# A nanobody against a Clostridium DUF2577 domain-containing protein

The nanobody covers a patch of strands and loops on its target, a DUF2577 domain-containing protein from Clostridium. Arginines on the strands lie near aspartates in the loops, with leucine, proline and tyrosine providing surfaces to pack against. All structures and binding outcomes here are computed, not measured.

Target sequence: MDYGIEFAQWLKKRNNKDRIGTTIGEVVRGGLDYRISIMDNKLYLDPSNSTLCNSLKDRVEERTIELNNTSYNAKITYSNILKKYDKVLVIENESGQHFFIVDKI

Starting nanobody: EVQLVESGGGLVQPGGSLRLSCVGSGRLDKFNSLGWYRQAPGQEPEFLARITNKGSTIYADSVKGRFTISRDLAKSTVYLQMDYLKPEDTAVYYCNARGGRPPDDAWGQGTQVTVSS

Computed backbone of the complex, before any changes:
């Protein structure tokens, strides 16, 4: 039984020629009010039409660090993760109205 | 082409409040989002707040809890309510309307806010 043919047909039915699908974006600006260019600068992504995955967000994490049986509380600040000209993997959702910005390449 | 005009800036004492208005020459509901930035002399522009076409809001940490963005699309107006103002809030404030395709931004000419005792 050739499940590969069925899978390929399923992928074809899911693909709409108007959809962007999976593409590479270039960071125009990072930070909270980010902007990503896709489709050779034909479309911009920002917080209004996309979601950054958590690994790409500027954030503060709190962690407990143990040194010589003494626990310390530490804050780890992740800042400027996305910088101008960084390349990112972008995935379009099923409806084509929203994008996920997944990781740096 | 939509033109944006800010108003409501001025001199205010620390701890005071101001409401900025930004009026568009045309409909603002065609943009993906509306926002506010500020720039103090010798500094890079700083993002403050954005409201999306779905009504979601985003605030910079430096102003969260003190500033509130809102809009009245029937009046083609976006607002920035600024409370508990500090001297470091002194800057020129710009409103912005953002589309999804280049060239897509509209910017106002700015309004000066000065917080000084």
């Amino acid at each position: 039984m050739d499940y590969g043919i069925e899978f390929a047909q399923w992928l074809k039915k899911r693909n709409n020629k108007d959809r962007i699908g999976t593409t590479i974006g270039e960071v125009v600006r990072g930070g909270l009010d980010y902007r990503i260019s896709i489709m050779d600068n034909k479309l911009y992504l920002d917080p209004s039409n996309s979601t950054l995955c958590n690994s790409l967000k500027d954030r503060v994490e709190e962690r407990t660090i143990e040194l010589n049986n003494t626990s310390y509380n530490a804050k780890i600040t992740y800042s400027n993760i996305l910088k101008k000209y960084d390349k990112v993997l972008v995935i379009e959702n099923e409806s084509g109205q929203h994008f996920f910005i997944v990781d740096k390449i | 082409e939509v033109q944006l005009v800010e108003s409501g800036g001025g001199l205010v004492q620390p701890g005071g409040s101001l409401r900025l208005s930004c009026v568009g020459s045309g409909r603002l509901d065609k943009f993906n989002s509306l926002g506010w930035y500020r720039q103090a002399p010798g500094q890079e522009p700083e993002f403050l707040a954005r409201i999306t076409n779905k009504g979601s809001t985003i605030y910079a940490d430096s102003v969260k809890g003190r500033f509130t963005i809102s809009r009245d699309l029937a009046k083609s107006t976006v607002y920035l309510q600024m409370d508990y103002l500090k001297p470091e809030d002194t800057a020129v404030y710009y409103c912005n309307a953002r589309g999804g395709r280049p060239p897509d931004d509209a910017w106002g000419q700015g309004t000066q806010v000065t917080v000084s005792s």

Numbering is sequential along each chain, not by an antibody scheme. Residues belong to the binder unless marked as the target's.

Initially, framework Y37 hydrogen-bonds to target R29 and D33, and F47 rests on target L32 and D33. CDR2 meets the target's loops, while CDR3 reaches its strands. This design is the first running best, and mutations carry forward only when a variant outranks the running best.

## CDR2 and CDR3 across the loops and strands

Q: In round 1, how does S56->V + R101->F fare?

A: It ranks lower. S56 in CDR2 has no lasting contact, while R101 in CDR3 lies against target L43. The variant cannot be placed reliably, so its contacts are unknown.

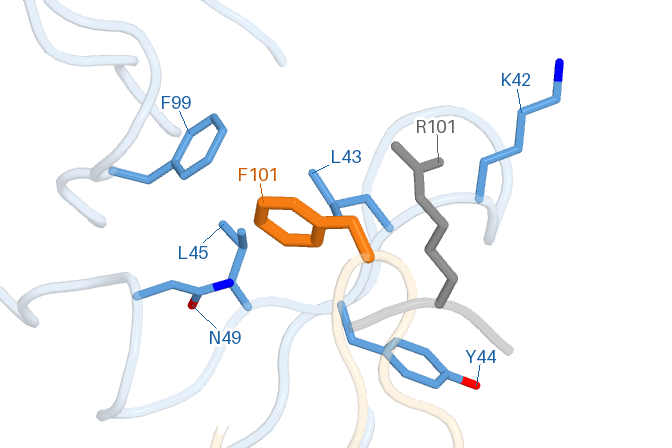
R101->F overlaid on the earlier pose near target L43, with the old side chain gray, the new orange and target residues blue. Each close-up shows one of several predicted models, with close polar atoms joined by dashes; some don't hold up in repeat predictions, and the text doesn't count them.

Q: What does R50->K + G100->F do in round 2?

A: The pair is computed to be unfavorable, with no dependable pose. CDR2's R50 forms a salt bridge with target D33, and CDR3's G100 bonds backbone to backbone with target Y44. Lysine may keep the charge but miss the geometry, or phenylalanine may restrict the loop.

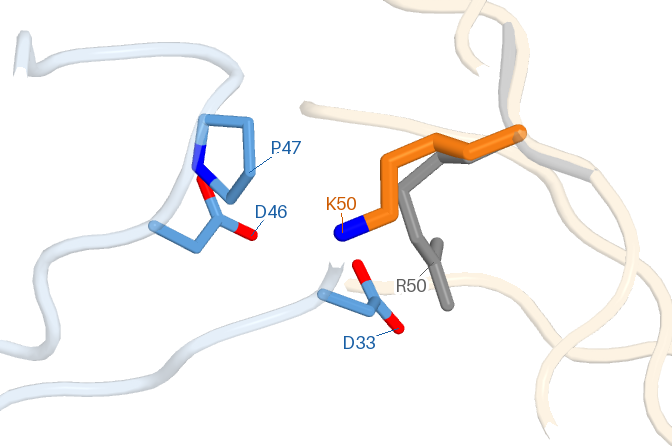
R50->K overlaid on the earlier pose near target D33 and D46.

Q: Round 3 makes G100->Y + R101->S. What follows?

A: The variant ranks lower, and its placement is uncertain. Serine may be too short to replace R101 against target L43, though the change at G100 could also matter.

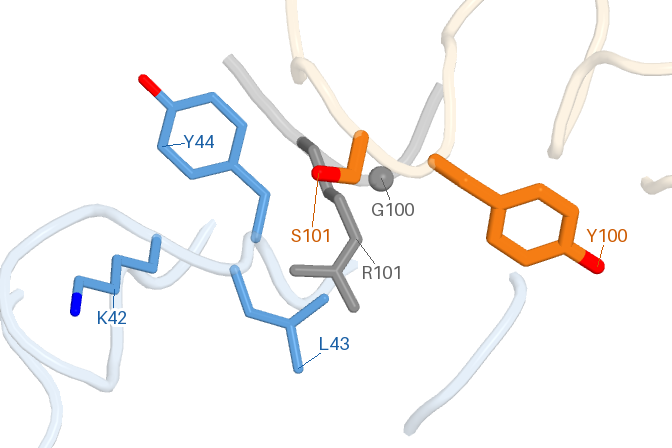
G100->Y + R101->S overlaid on the earlier pose near target L43 and Y44.

Q: How does round 4's R98->Y + P102->H, both in CDR3, compare?

A: It ranks lower and has no clear pose. R98 forms salt bridges with target D33 and D46, whereas P102 only grazes target K42. Removing the charge that pairs with both aspartates is a plausible cost.

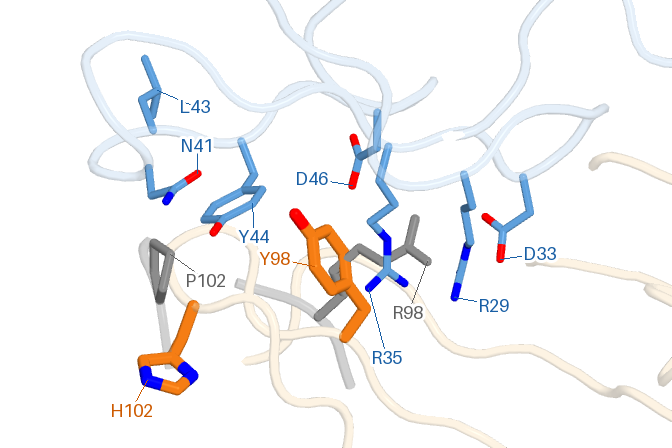
R98->Y + P102->H near target D33, R35 and D46.

Q: What comes of T52->Y + I58->L, both in CDR2, in round 5?

A: The design ranks far higher and becomes the running best. T52 touches only target S48, while the larger tyrosine also covers target D46. L58 keeps isoleucine's nonpolar contacts with target L32 and P47.

The pose also shifts. G100's backbone hydrogen-bonds to target R35, P102 settles against that arginine, and R101 meets target Y44, while R98 loses its bridge to target D46. Broader packing may explain the gain, but neither mutation can be credited alone.

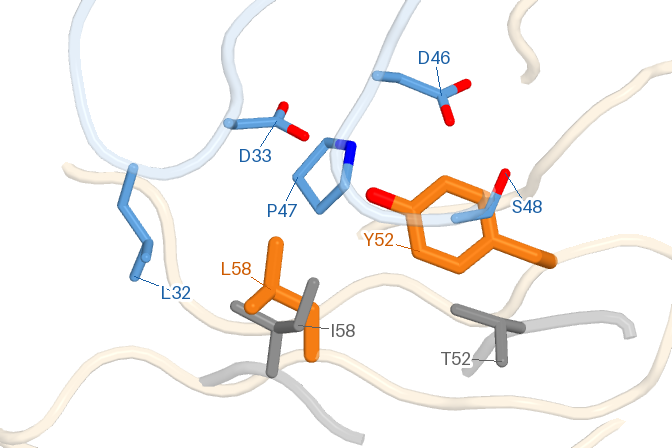
T52->Y + I58->L near target L32, D46, P47 and S48.

## Around target D33 and R35

Q: Where does S56->T + L58->F + G100->E + D105->Q rank in round 6?

A: Far lower, without a reliable pose. Beforehand, S56 brushes target S48, L58 fits against target L32 and P47, and both G100's backbone and D105's charge engage target R35. Glutamine cannot keep that salt bridge, one of several possible costs.

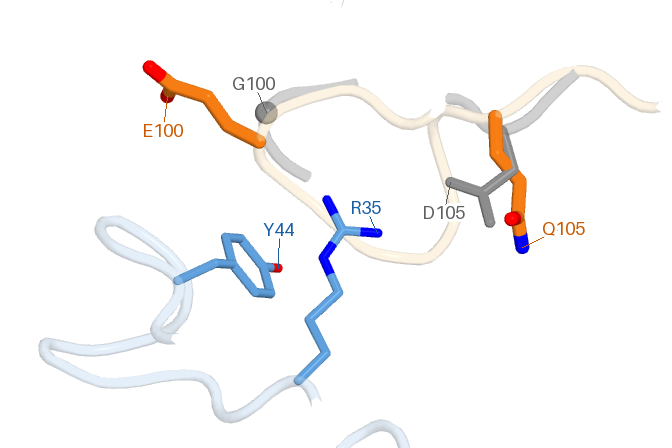
G100->E + D105->Q overlaid on the earlier pose near target R35 and Y44.

Q: Round 7 combines Y52->S + R98->Y + G99->E + R101->K. What is the result?

A: The set is computed to be strongly unfavorable, and its contacts cannot be assigned. It removes the ring over target D46 and S48 and the charge facing target D33. It also alters G99, whose backbone bonds to target R35, and R101, which meets target N41 and Y44.

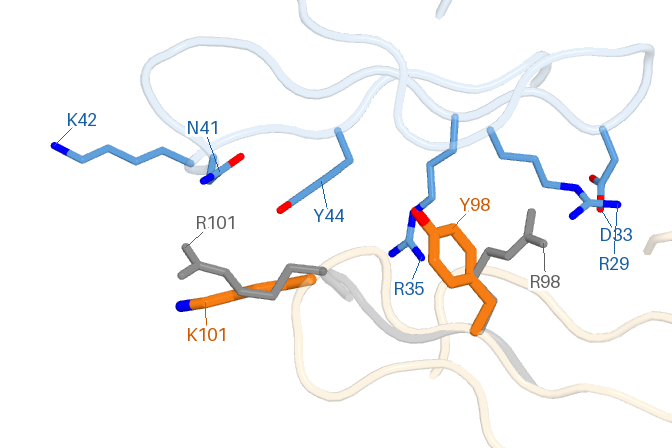
R98->Y + R101->K overlaid on the earlier pose near target D33, R35 and Y44.

Q: What about R50->S + G100->A in round 8?

A: This ranks far lower, with no settled placement. Serine cannot replace R50's salt bridge to target D33, and alanine may constrain the backbone that bonds to target R35.

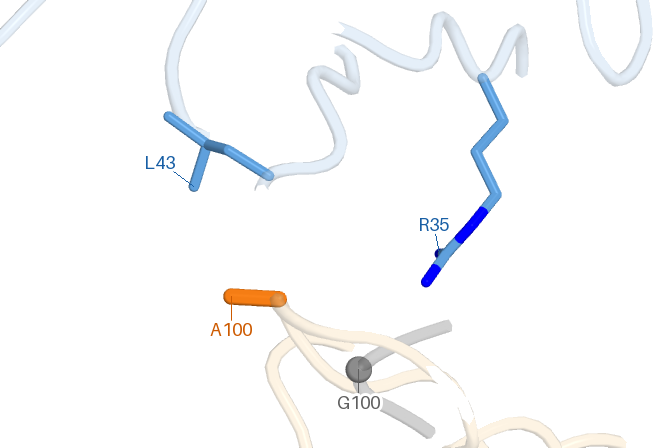
G100->A near target R35 and L43.

Q: How does Y52->F + S56->Y do in round 9?

A: It ranks far lower, and the pose is unresolved. The ring on target D46 and S48 loses its hydroxyl, while position 56 gains bulk beside target S48. Either lost polarity or crowding could be responsible.

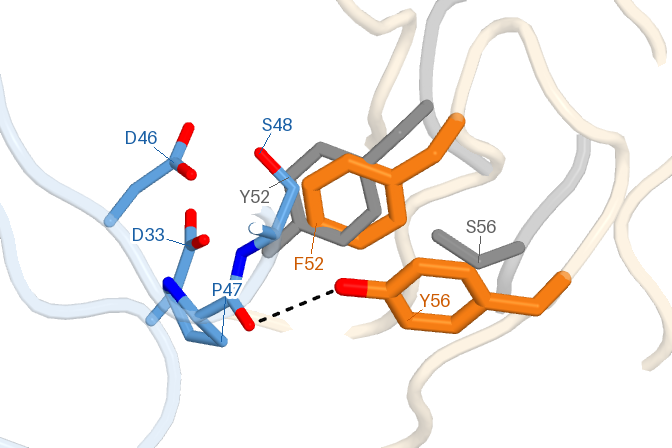
Y52->F + S56->Y near target D46, P47 and S48.

Q: In round 10, what is the effect of R50->A + R98->Y?

A: It is computed to be unfavorable. Both salt bridges to target D33 disappear, and A50 scarcely reaches it. Y98 lies against target V28, R35 and Y44, and new hydrogen bonds link S33 to target R35 and Y52 to target D33. However, G99 and G100 lose their backbone bonds to target R35. The new contacts apparently fail to repay the losses.

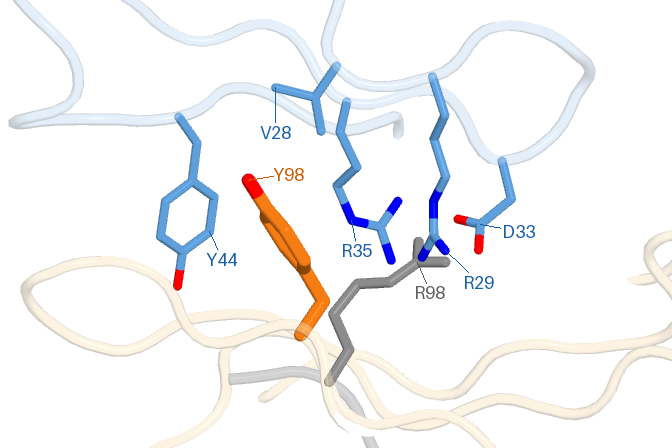
R98->Y near target V28, D33, R35 and Y44.

## CDR3 beside target R35 and Y44

Q: Round 11 brings G100->Y + P102->D. How does it rank?

A: Higher, making it the running best. G100's backbone bond to target R35 is lost, and Y100 only skims target R35 and Y44. D102 trades proline's packing on those residues for a backbone bond to target R35. CDR1's N32 gains a hydrogen bond to target D46, while R101 loosens from target Y44. Since G100->Y also appears in round 3's lower-ranked pair, its value may depend on the surrounding sequence.

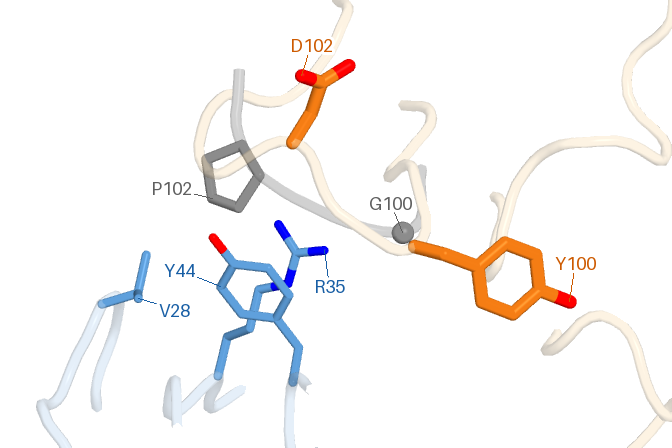
G100->Y + P102->D near target V28, R35 and Y44.

Q: What happens with G99->D + R101->Q in round 12?

A: The variant ranks lower. D99 retains the backbone bond to target R35, and Q101, like the arginine, makes only glancing contacts. Y100 gains hydrogen bonds to target Y44 and S48, while Y52 slips off target D46. These mixed changes do not clearly explain the result.

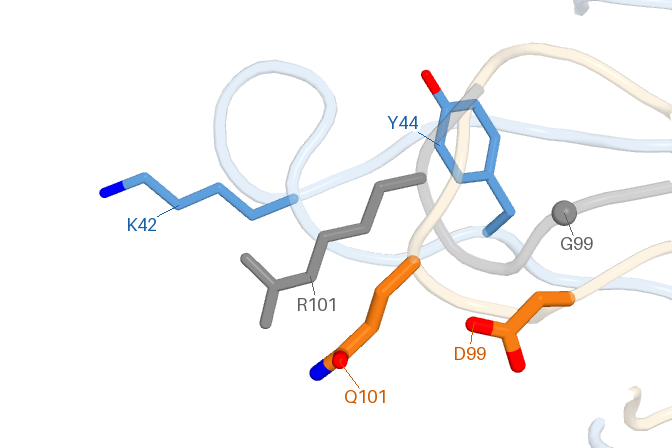
G99->D + R101->Q near target K42 and Y44.

## The target's loops and the neighboring arginines

Q: How does Y52->R + L58->V + R98->G + Y100->I fare in round 13?

A: It ranks far lower and cannot be positioned with confidence. Glycine removes R98's salt bridge and hydrogen bond to target D33. Both CDR2 packing residues and the lightly engaged Y100 change too, so the cause is not isolated.

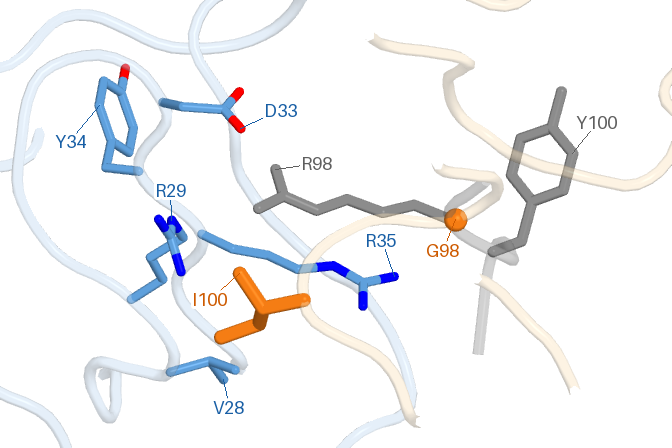
R98->G + Y100->I overlaid on the earlier pose near target D33 and R35.

Q: Round 14 makes N32->W + Y52->H + L58->F + Y100->A. What follows?

A: The combination is computed to be strongly unfavorable, leaving no trustworthy pose. N32 and Y52 both contact target D46 beforehand, and their replacements may fit it poorly. Phenylalanine might also crowd target L32 and P47.

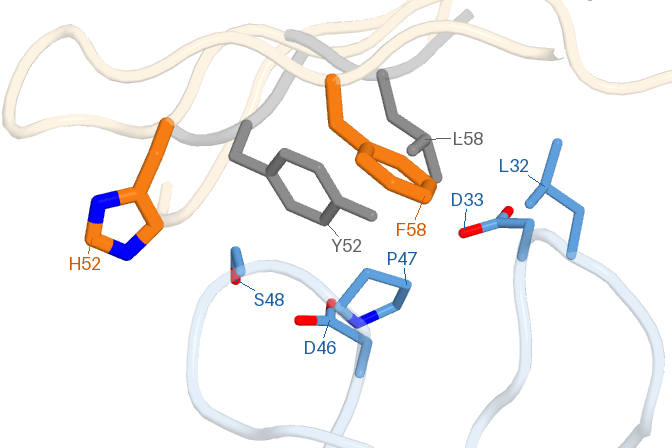
Y52->H + L58->F near target L32, D46 and P47.

Q: Where does R50->K + Y52->H land in round 15?

A: It ranks far lower, with its placement in doubt. Although both mutations look conservative, lysine offers target D33 less varied hydrogen-bond geometry, and histidine offers target D46 and S48 a smaller ring. Either could matter.

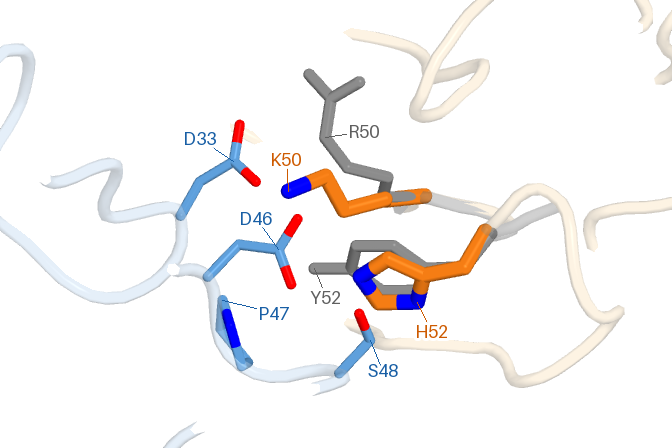
R50->K + Y52->H overlaid on the earlier pose near target D33, D46 and S48.

Q: And R50->Y + L58->F in round 16?

A: The pair ranks far lower, and no clear pose emerges. Tyrosine lacks the charge to pair with target D33, and a rigid ring may not fit where leucine meets target L32 and P47.

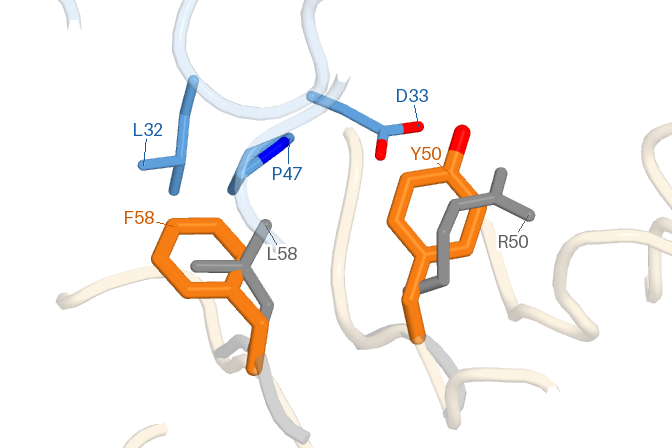
R50->Y + L58->F overlaid on the earlier pose near target L32, D33 and P47.

Q: What does L58->S + Y100->F do in round 17?

A: It is computed to be strongly unfavorable, with uncertain geometry. Small, polar serine probably gives up the packing on target L32 and P47. Y100 makes only light contact, but its hydroxyl may still count.

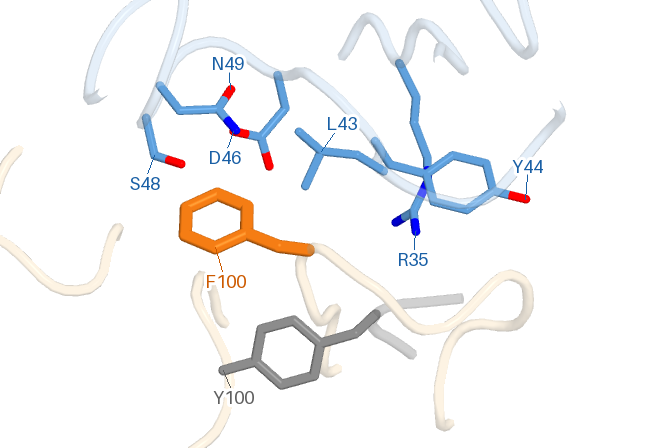
Y100->F near target R35, Y44 and S48.

Q: How does F31->Y + Y59->F + D102->T + D105->E compare in round 18?

A: It ranks higher and becomes the running best. D105 hardly reaches target R35, whereas the longer E105 lies against it and forms salt bridges with target R29 and R35. T102 keeps the backbone bond to target R35, position 31 in CDR1 still lacks steady contact, and position 59 in CDR2 still grazes target L32.

Elsewhere, R98 regains its bridge to target D46 as N32 and Y52 lose their contacts there. Y37 settles on target D33, and R50 nears the like-charged target R29. Glutamate's reach is a plausible explanation, though it is never tested alone.

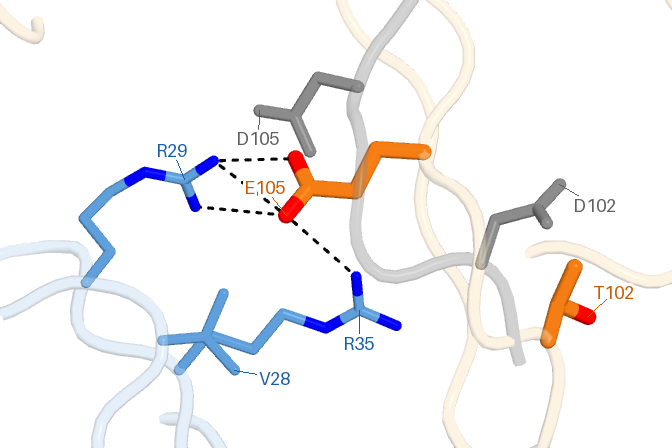
D102->T + D105->E near target V28, R29 and R35.

## The whole interface

The overall best is round 18's design, carrying F31->Y + T52->Y + I58->L + Y59->F + G100->Y + P102->T + D105->E. It ranks far higher than the start, and its interface is predicted with moderate confidence.

Its sequence: EVQLVESGGGLVQPGGSLRLSCVGSGRLDKYNSLGWYRQAPGQEPEFLARIYNKGSTLFADSVKGRFTISRDLAKSTVYLQMDYLKPEDTAVYYCNARGYRTPDEAWGQGTQVTVSS

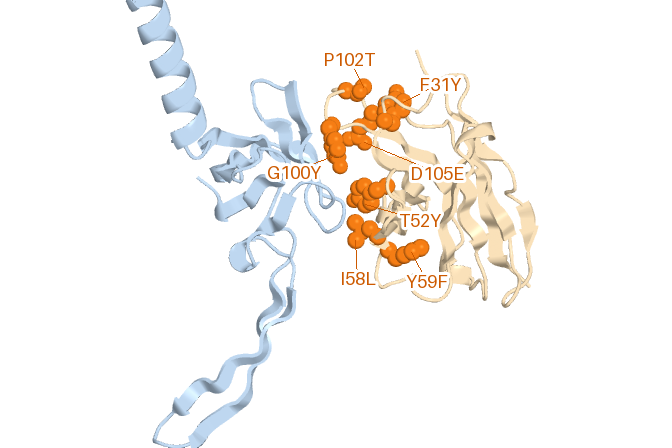
The final complex, with the target pale blue, the binder pale orange and mutated side chains as orange spheres.

The predictions favor matching both kinds of charge on this surface: arginines at 50 and 98 for target D33, with R98 also reaching target D46, and glutamate at 105 for target R29 and R35. Around these, they favor Y37 against target D33, nonpolar F47 and L58 over target L32, and tyrosine at 52 against target S48.

CDR3 contributes through its backbone as well, with positions 99 and 102 bonding to target R35 and position 100 to target Y44. Y100 also meets target S48 and N49, while R101 and P103 rest on target L43 and Y44, respectively.

The predictions discourage replacing R50 or R98, or moving away from Y52 and L58, even conservatively. Every such variant ranks lower, although each carries several mutations, so these preferences remain inferences.